Mutations in a minibinder designed against an ArsR family regulator

The target was an ArsR family transcriptional regulator from Actinomycetota, or possibly one domain of it: MAQASWTFLSNYGHVLVYLAKNPDARIRDIASAVGITERSAQGIIAELENAGYVAVKRIGRRNSYRVNPAKKFRHPVEADQSIAPLLKIFS

The starting binder had 94 residues: SEEEYEEIKWLFDFRINLVLDSFADDVDDVEEEIEKEEGEGGEEEKEKKRKEKIEKLIEKYAEDIEYLIKEYKRKNPRLNISFDEILKKLLALL

Predicted structure:
Amino acid sequence: MAQASWTFLSNYGHVLVYLAKNPDARIRDIASAVGITERSAQGIIAELENAGYVAVKRIGRRNSYRVNPAKKFRHPVEADQSIAPLLKIFS
Amino acid sequence: SEEEYEEIKWLFDFRINLVLDSFADDVDDVEEEIEKEEGEGGEEEKEKKRKEKIEKLIEKYAEDIEYLIKEYKRKNPRLNISFDEILKKLLALL
């Protein structure tokens, strides 16, 4: 089946909601689930962390992710709303 | 600006850590695969296969590191990045 030409969420949104449900996911798992390269997934995670949406810790030989639900959306259309409702929709 | 430099350096360092974490995960997968292998070859053959698989992983990740260095140096040519130092960190995960 052909993939849709657009989706409501960007790949930043896809990674974000996936990590909220899969805090111990490997980069390989994130990339596969979202349908992007590992390189792209790493870039997105780095930007999400830099902006404060995701915290990353290495526990043993694995990453653990924590999404901060209190962070607000970035676009003026989305102003003054935290991402918590988005995370709940896909929980 | 100084703030721009620090942000780009932080992103680079953070992204390299994600690459190193992915490498460590892939090494774990190789070790587990070799441990579970039940072939007619002995321990010598298993060690040869392990070494070959690890070498391929090192090559793959070295290319990823080189790509990231080039990408981030385009963003800020003043970044002082050592491929050799990052490679040492990669190899220390074996």

At the site, a helical surface carrying target Gln42, Ile45 and Ala46 was accompanied by Glu38 and many arginines, including Arg26, Arg28, Arg39, Arg58 and Arg61. Binder helix 1 supplied most contacts, and helix 2 reached target Arg39. All structures and binding effects described here were computed, not measured. Each variant was compared with its parent sequence, the best design up to that point.

1. Asp26→His replaced a helix 1 residue that formed a salt bridge with target Arg28. Predicted binding was about the same, and the parent sequence was kept. His26 packed against target Glu38 and hydrogen-bonded to it, while binder Tyr61 gained a hydrogen bond to the same glutamate. These may have offset the lost bridge and lost contacts with target Ala46 and Asn50.

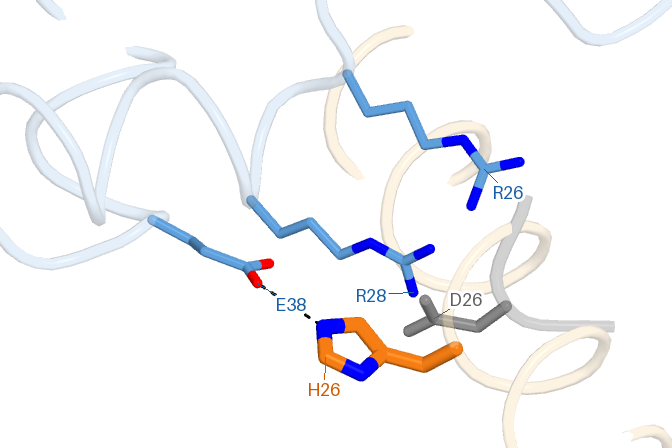
Asp26→His, with the old side chain in gray, the new one in orange, and target Arg26, Arg28 and Glu38 in blue. Each close-up shows one of several predicted models, with close polar atoms joined by dashes; the text goes by what most predictions agree on, which may be fewer bonds.

2. Asp26→Leu put a hydrophobic side chain in place of the same partner of target Arg28. The predicted loss was large, and the binder could not be placed reliably. Since histidine had been tolerated, this position probably needed polarity more than negative charge.

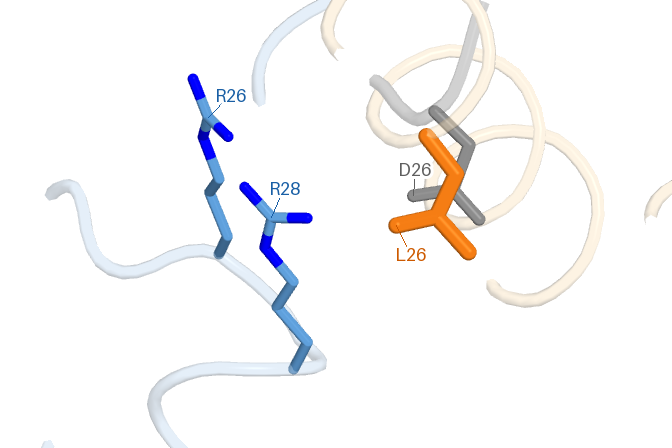
Asp26→Leu with target Arg26 and Arg28.

3. Ala24→Asn enlarged a helix 1 residue that only grazed target Arg58. Expected affinity hardly moved, and the mutation was dropped. Asn24 lay against target Arg61, perhaps balancing contacts lost with target Ala46 and Asn50.

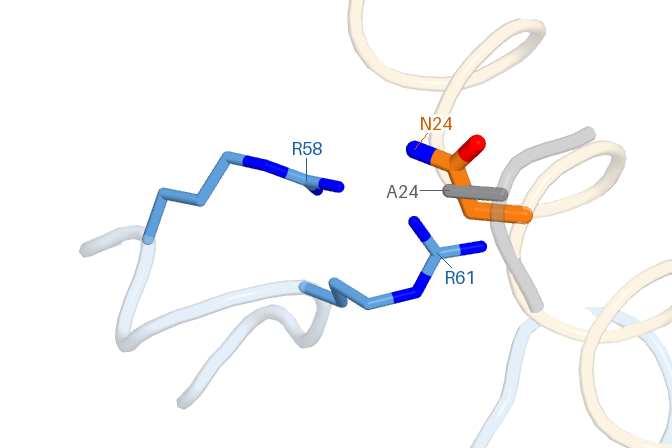
Ala24→Asn with target Arg58 and Arg61.

4. Leu18→Lys and Asp29→Glu were combined in helix 1. Leu18 had packed against target Gln42 and Ile45, and Asp29 had formed salt bridges with target Arg26 and Arg28. Predicted binding was far weaker, with no dependable model of the complex. Burying a charge beside Ile45 was a plausible cause, although the longer acid could also have contributed.

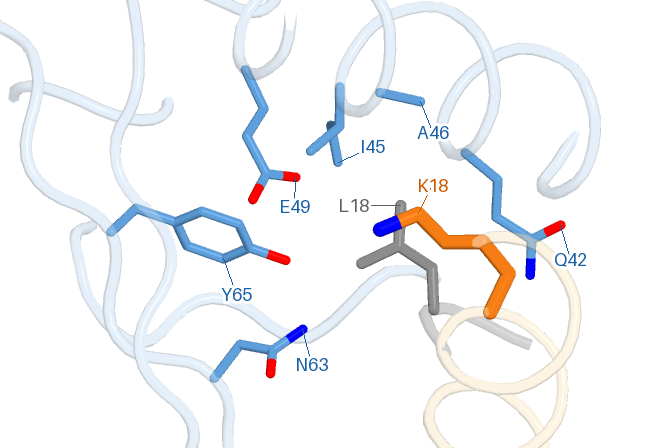
Leu18→Lys with target residues including Gln42, Ile45 and Ala46.

5. Asp21→Val and Ala24→Met altered the middle of helix 1. Asp21 had made a salt bridge with target Arg58 and a hydrogen bond to target Asn63, while Ala24 just reached Arg58. The pair was expected to enhance affinity and entered the parent sequence. Val21 rested on target Asn63 and Met24 on target Arg61. Nonpolar packing, which avoids the cost of stripping water from a charge, may have outweighed the contacts lost here and earlier in the helix, but neither mutation was tested alone.

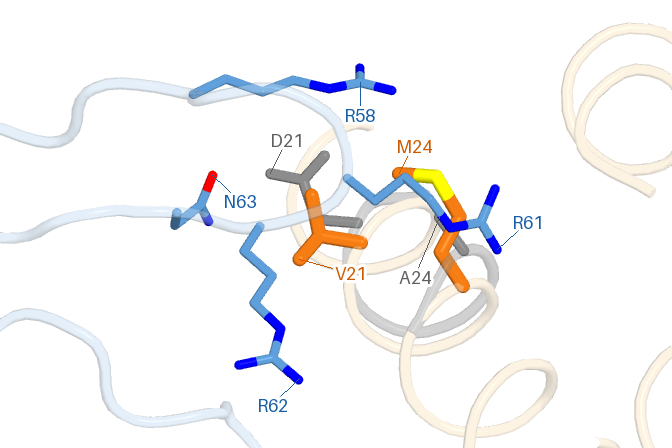
Asp21→Val and Ala24→Met with target Arg58, Arg61, Arg62 and Asn63.

6. Tyr61→Arg changed a helix 2 residue in marginal contact with target Glu38. The result was a predicted gain, and the mutation was carried forward. The binder's new Arg61 formed a salt bridge with Glu38, as did binder Lys60. Positive charge apparently suited this acidic spot in a largely basic site.

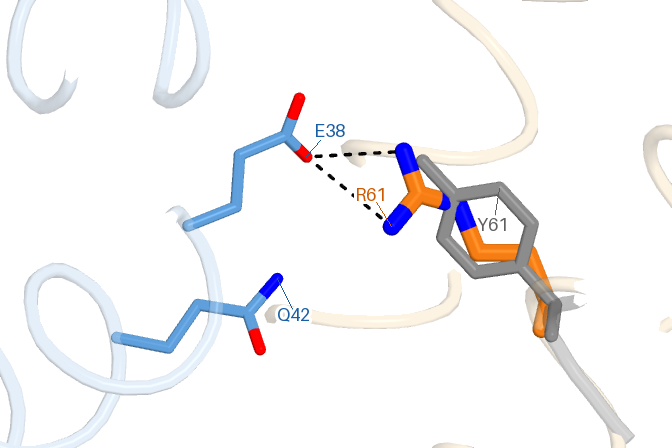
Binder Tyr61→Arg with target Glu38 and Gln42.

7. Glu63→Lys and Asp64→Glu changed two helix 2 acids near target Arg39, which Glu63 brushed and Asp64 held in a salt bridge. Together they were expected to reduce affinity sharply. Lys63 made no lasting contact, Glu64 only skimmed target Gln42, and binder Lys60 lost its bridge to target Glu38. Leaving Arg39 without its acidic partner was the likely cost.

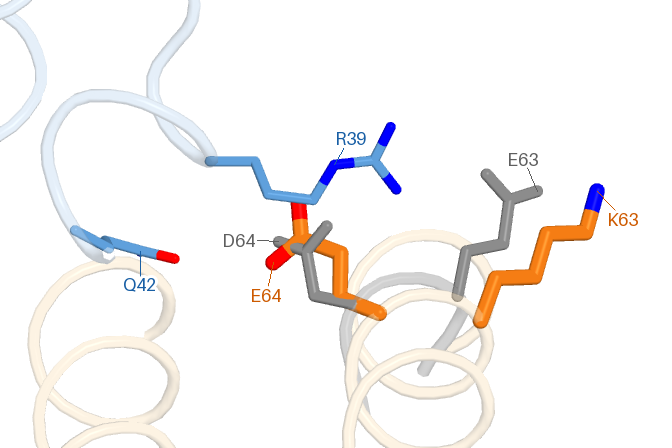
Glu63→Lys and Asp64→Glu with target Arg39 and Gln42.

8. Phe14→Val and Val27→Ile both fell in helix 1. Phe14 had covered target Ile45, Ala46, Glu49 and Val56, whereas Val27 scarcely met target Arg61. Predicted binding was essentially unchanged, so the parent sequence stood. Val14 retained only Ala46, Ile27 stayed peripheral, and the binder's Lys60 bridge disappeared. The contacts did not explain why these losses were tolerated.

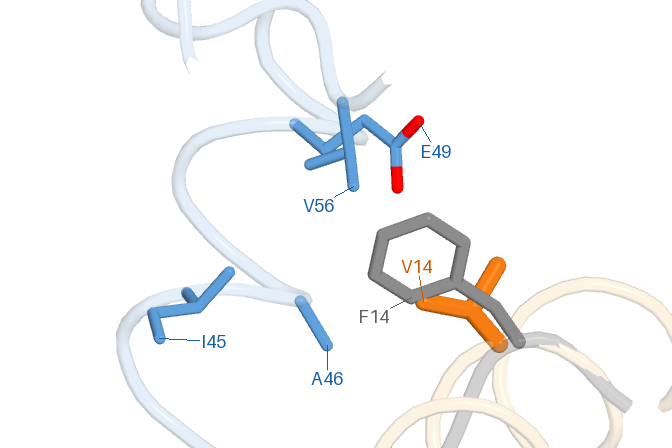
Phe14→Val with target Ile45, Ala46, Glu49 and Val56.

9. Leu18→Ala shortened a side chain seated against target Ile27, Gln42 and Ile45, and Val21→Leu lengthened one against target Asn63. This combination was expected to hurt. Ala18 reached only Gln42, and Leu21 shifted to target Arg58. Lost hydrophobic contact with the isoleucines seemed the likeliest reason, though the two effects were not separated.

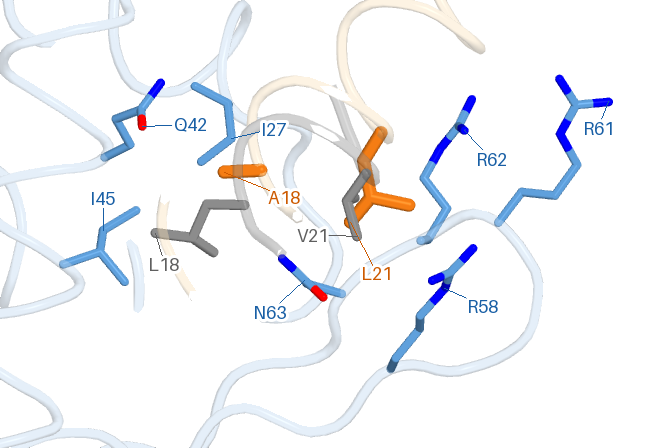
Leu18→Ala and Val21→Leu with target residues including Ile27, Gln42, Ile45, Arg58 and Asn63.

10. Arg15→Asp reversed the charge of a helix 1 residue lying across target Gln42, Gly43 and Ala46, while Asp29→Glu extended the partner of target Arg26 and Arg28. A large predicted loss followed, and the binder's placement became uncertain. A short acid may have covered the target helix poorly. However, Asp29→Glu was shared with variant 4 and could have contributed to both results.

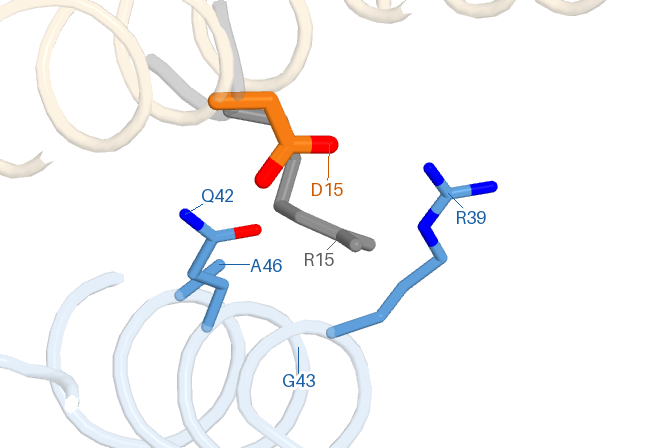
Arg15→Asp with target Arg39, Gln42, Gly43 and Ala46.

11. Val21→Ala and Met24→Ala trimmed the residues resting on target Asn63 and Arg61, respectively. Predicted binding was weaker. Ala24 preserved both the packing and a backbone hydrogen bond with target Arg61, but Ala21 made only glancing contacts. This suggested, without isolating it, a role for bulk at position 21.

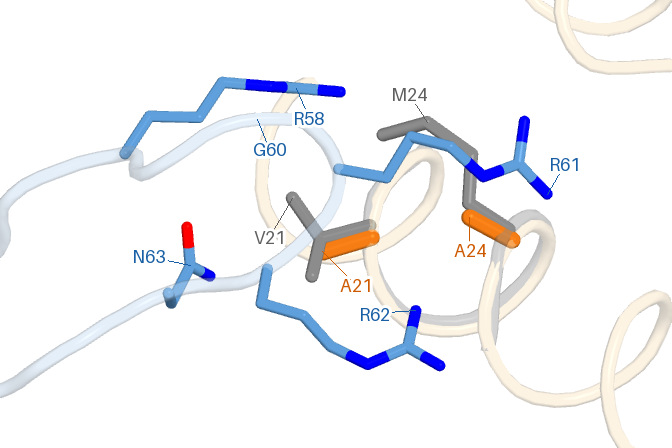
Val21→Ala and Met24→Ala with target residues including Arg58, Arg61 and Asn63.

12. Leu11→Ser replaced a helix 1 leucine that leaned on target Asn50. The predicted effect was neutral, and leucine was retained. Ser11 had no persistent contact with the target, implying that this edge of the interface contributed little.

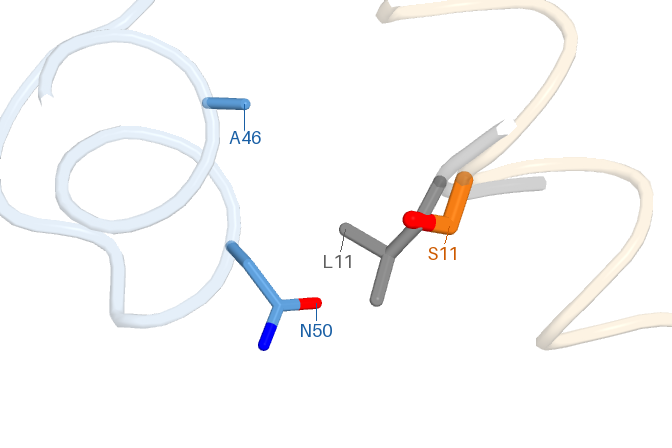
Leu11→Ser with target Ala46 and Asn50.

13. Glu63→Ile and Tyr67→Arg altered helix 2 beside target Arg39, which Glu63 touched lightly and Tyr67 packed against. The pair was expected to hurt considerably. Arg67 still met Arg39 but brought a positive charge close to it, Ile63 had no stable contact, and binder Lys60 lost its salt bridge. Repulsion, compounded by removal of a nearby acid, was a reasonable explanation.

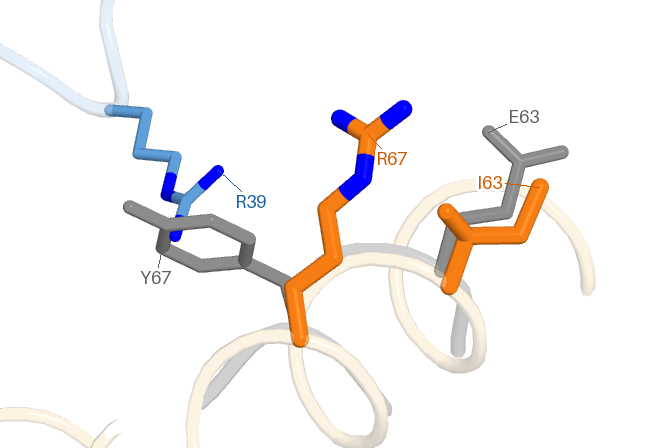
Glu63→Ile and Tyr67→Arg with target Arg39.

14. Trp10→Lys and Arg15→His modified the early part of helix 1. Trp10 by then only brushed target Glu49 and Asn50, while Arg15 lay on target Gln42, Gly43 and Ala46. Predicted binding was stronger, and this variant became the parent sequence. Lys10 made no sustained contact, His15 packed against Gln42 and Ala46, and binder Leu11 and Leu18 gained contact with Ala46, although the Lys60 bridge was lost. A closer fit around target Ala46 may have been responsible, but neither mutation could be credited alone.

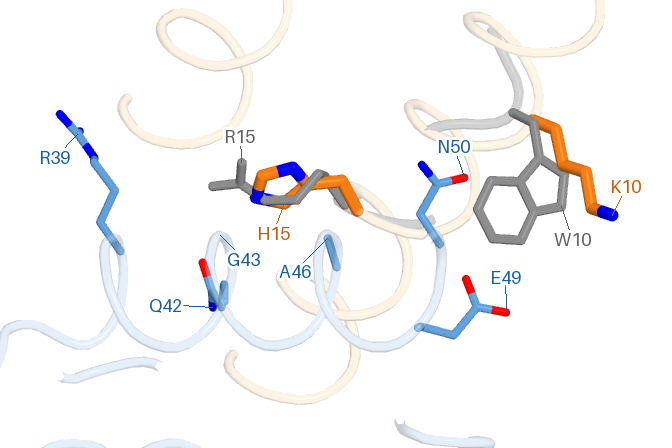
Trp10→Lys and Arg15→His with target residues including Gln42, Ala46, Glu49 and Asn50.

15. Asn17→Lys replaced a helix 1 residue hydrogen-bonded to target Arg58, and Lys48→Arg changed a helix 2 residue with no regular target contact. These mutations were expected to reduce affinity. Neither new side chain engaged the target steadily, and binder Phe14 lost contact with target Ile45. Exchanging a hydrogen bond for a positive charge near Arg58 was the more probable cause.

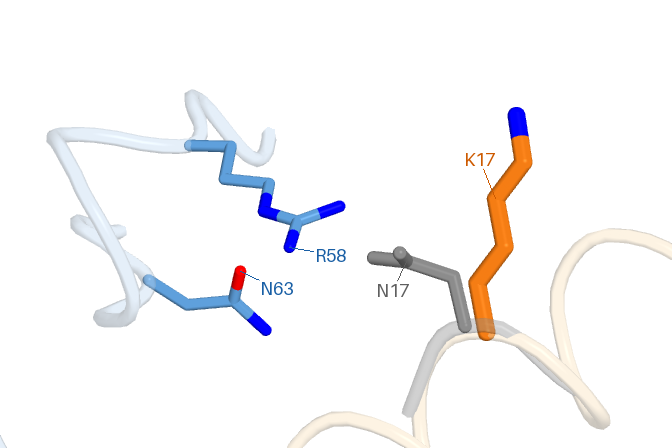
Asn17→Lys with target Arg58 and Asn63.

16. Leu18→Met was paired with Leu90→Met. Leu18 had contacted target Ile27, Gln42, Ile45 and Ala46, while Leu90 in helix 3 lay outside the interface. There was no clear predicted gain or loss, and neither mutation was adopted. Met18 kept those partners and added target Val56 and Tyr65, while Met90 remained uninvolved. Binder Phe14 lost target Ile45 and Val56, and Met24 lost its packing against target Arg61, so despite other added contacts, packing seemed mainly to have been redistributed.

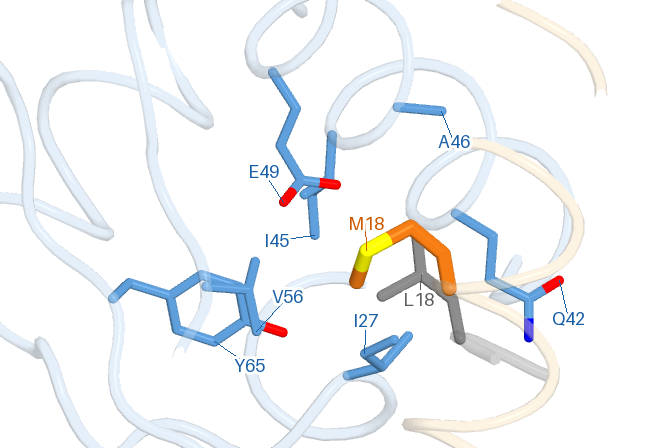
Leu18→Met with target residues including Ile27, Ile45, Val56 and Tyr65.

The best design was variant 14, which carried Trp10→Lys, Arg15→His, Asp21→Val, Ala24→Met and Tyr61→Arg. Its interface was modelled with confidence, and its predicted binding was far stronger than that of the starting binder. Its sequence was: SEEEYEEIKKLFDFHINLVLVSFMDDVDDVEEEIEKEEGEGGEEEKEKKRKEKIEKLIEKRAEDIEYLIKEYKRKNPRLNISFDEILKKLLALL

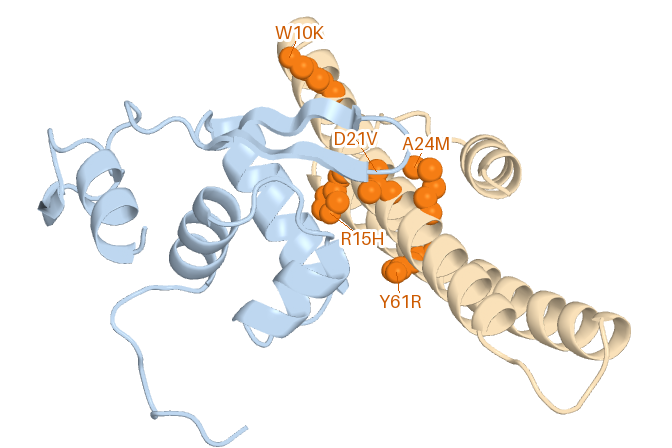
The final complex, with the target in pale blue, the binder in pale orange, and side chains that differ from the start as orange spheres.

Overall, the predictions favored a largely nonpolar center on binder helix 1. Leucine or methionine at position 18 covered target Ile27, Gln42, Ile45 and Ala46, and Val21 with Met24 extended the packing to target Asn63 and Arg61. His15, introduced with Lys10, suited the surface at target Gln42 and Ala46, and Asn17 offered target Arg58 a neutral hydrogen-bond partner. Binder positions 11 and 14 tolerated smaller residues.

Around this center, the predictions favored complementary charge: binder Arg61 opposite target Glu38, Asp64 with aromatic Tyr67 at target Arg39, and Asp29 facing target Arg26 and Arg28, along with a polar residue at position 26. The clearest choice to avoid was leucine at 26. Other disfavored choices, each tested only in a pair, were lysine or alanine at 18, alanine at 21, aspartate at 15, longer acids at 29 or 64, and positive charge at 17, 63 or 67, near the target's arginines.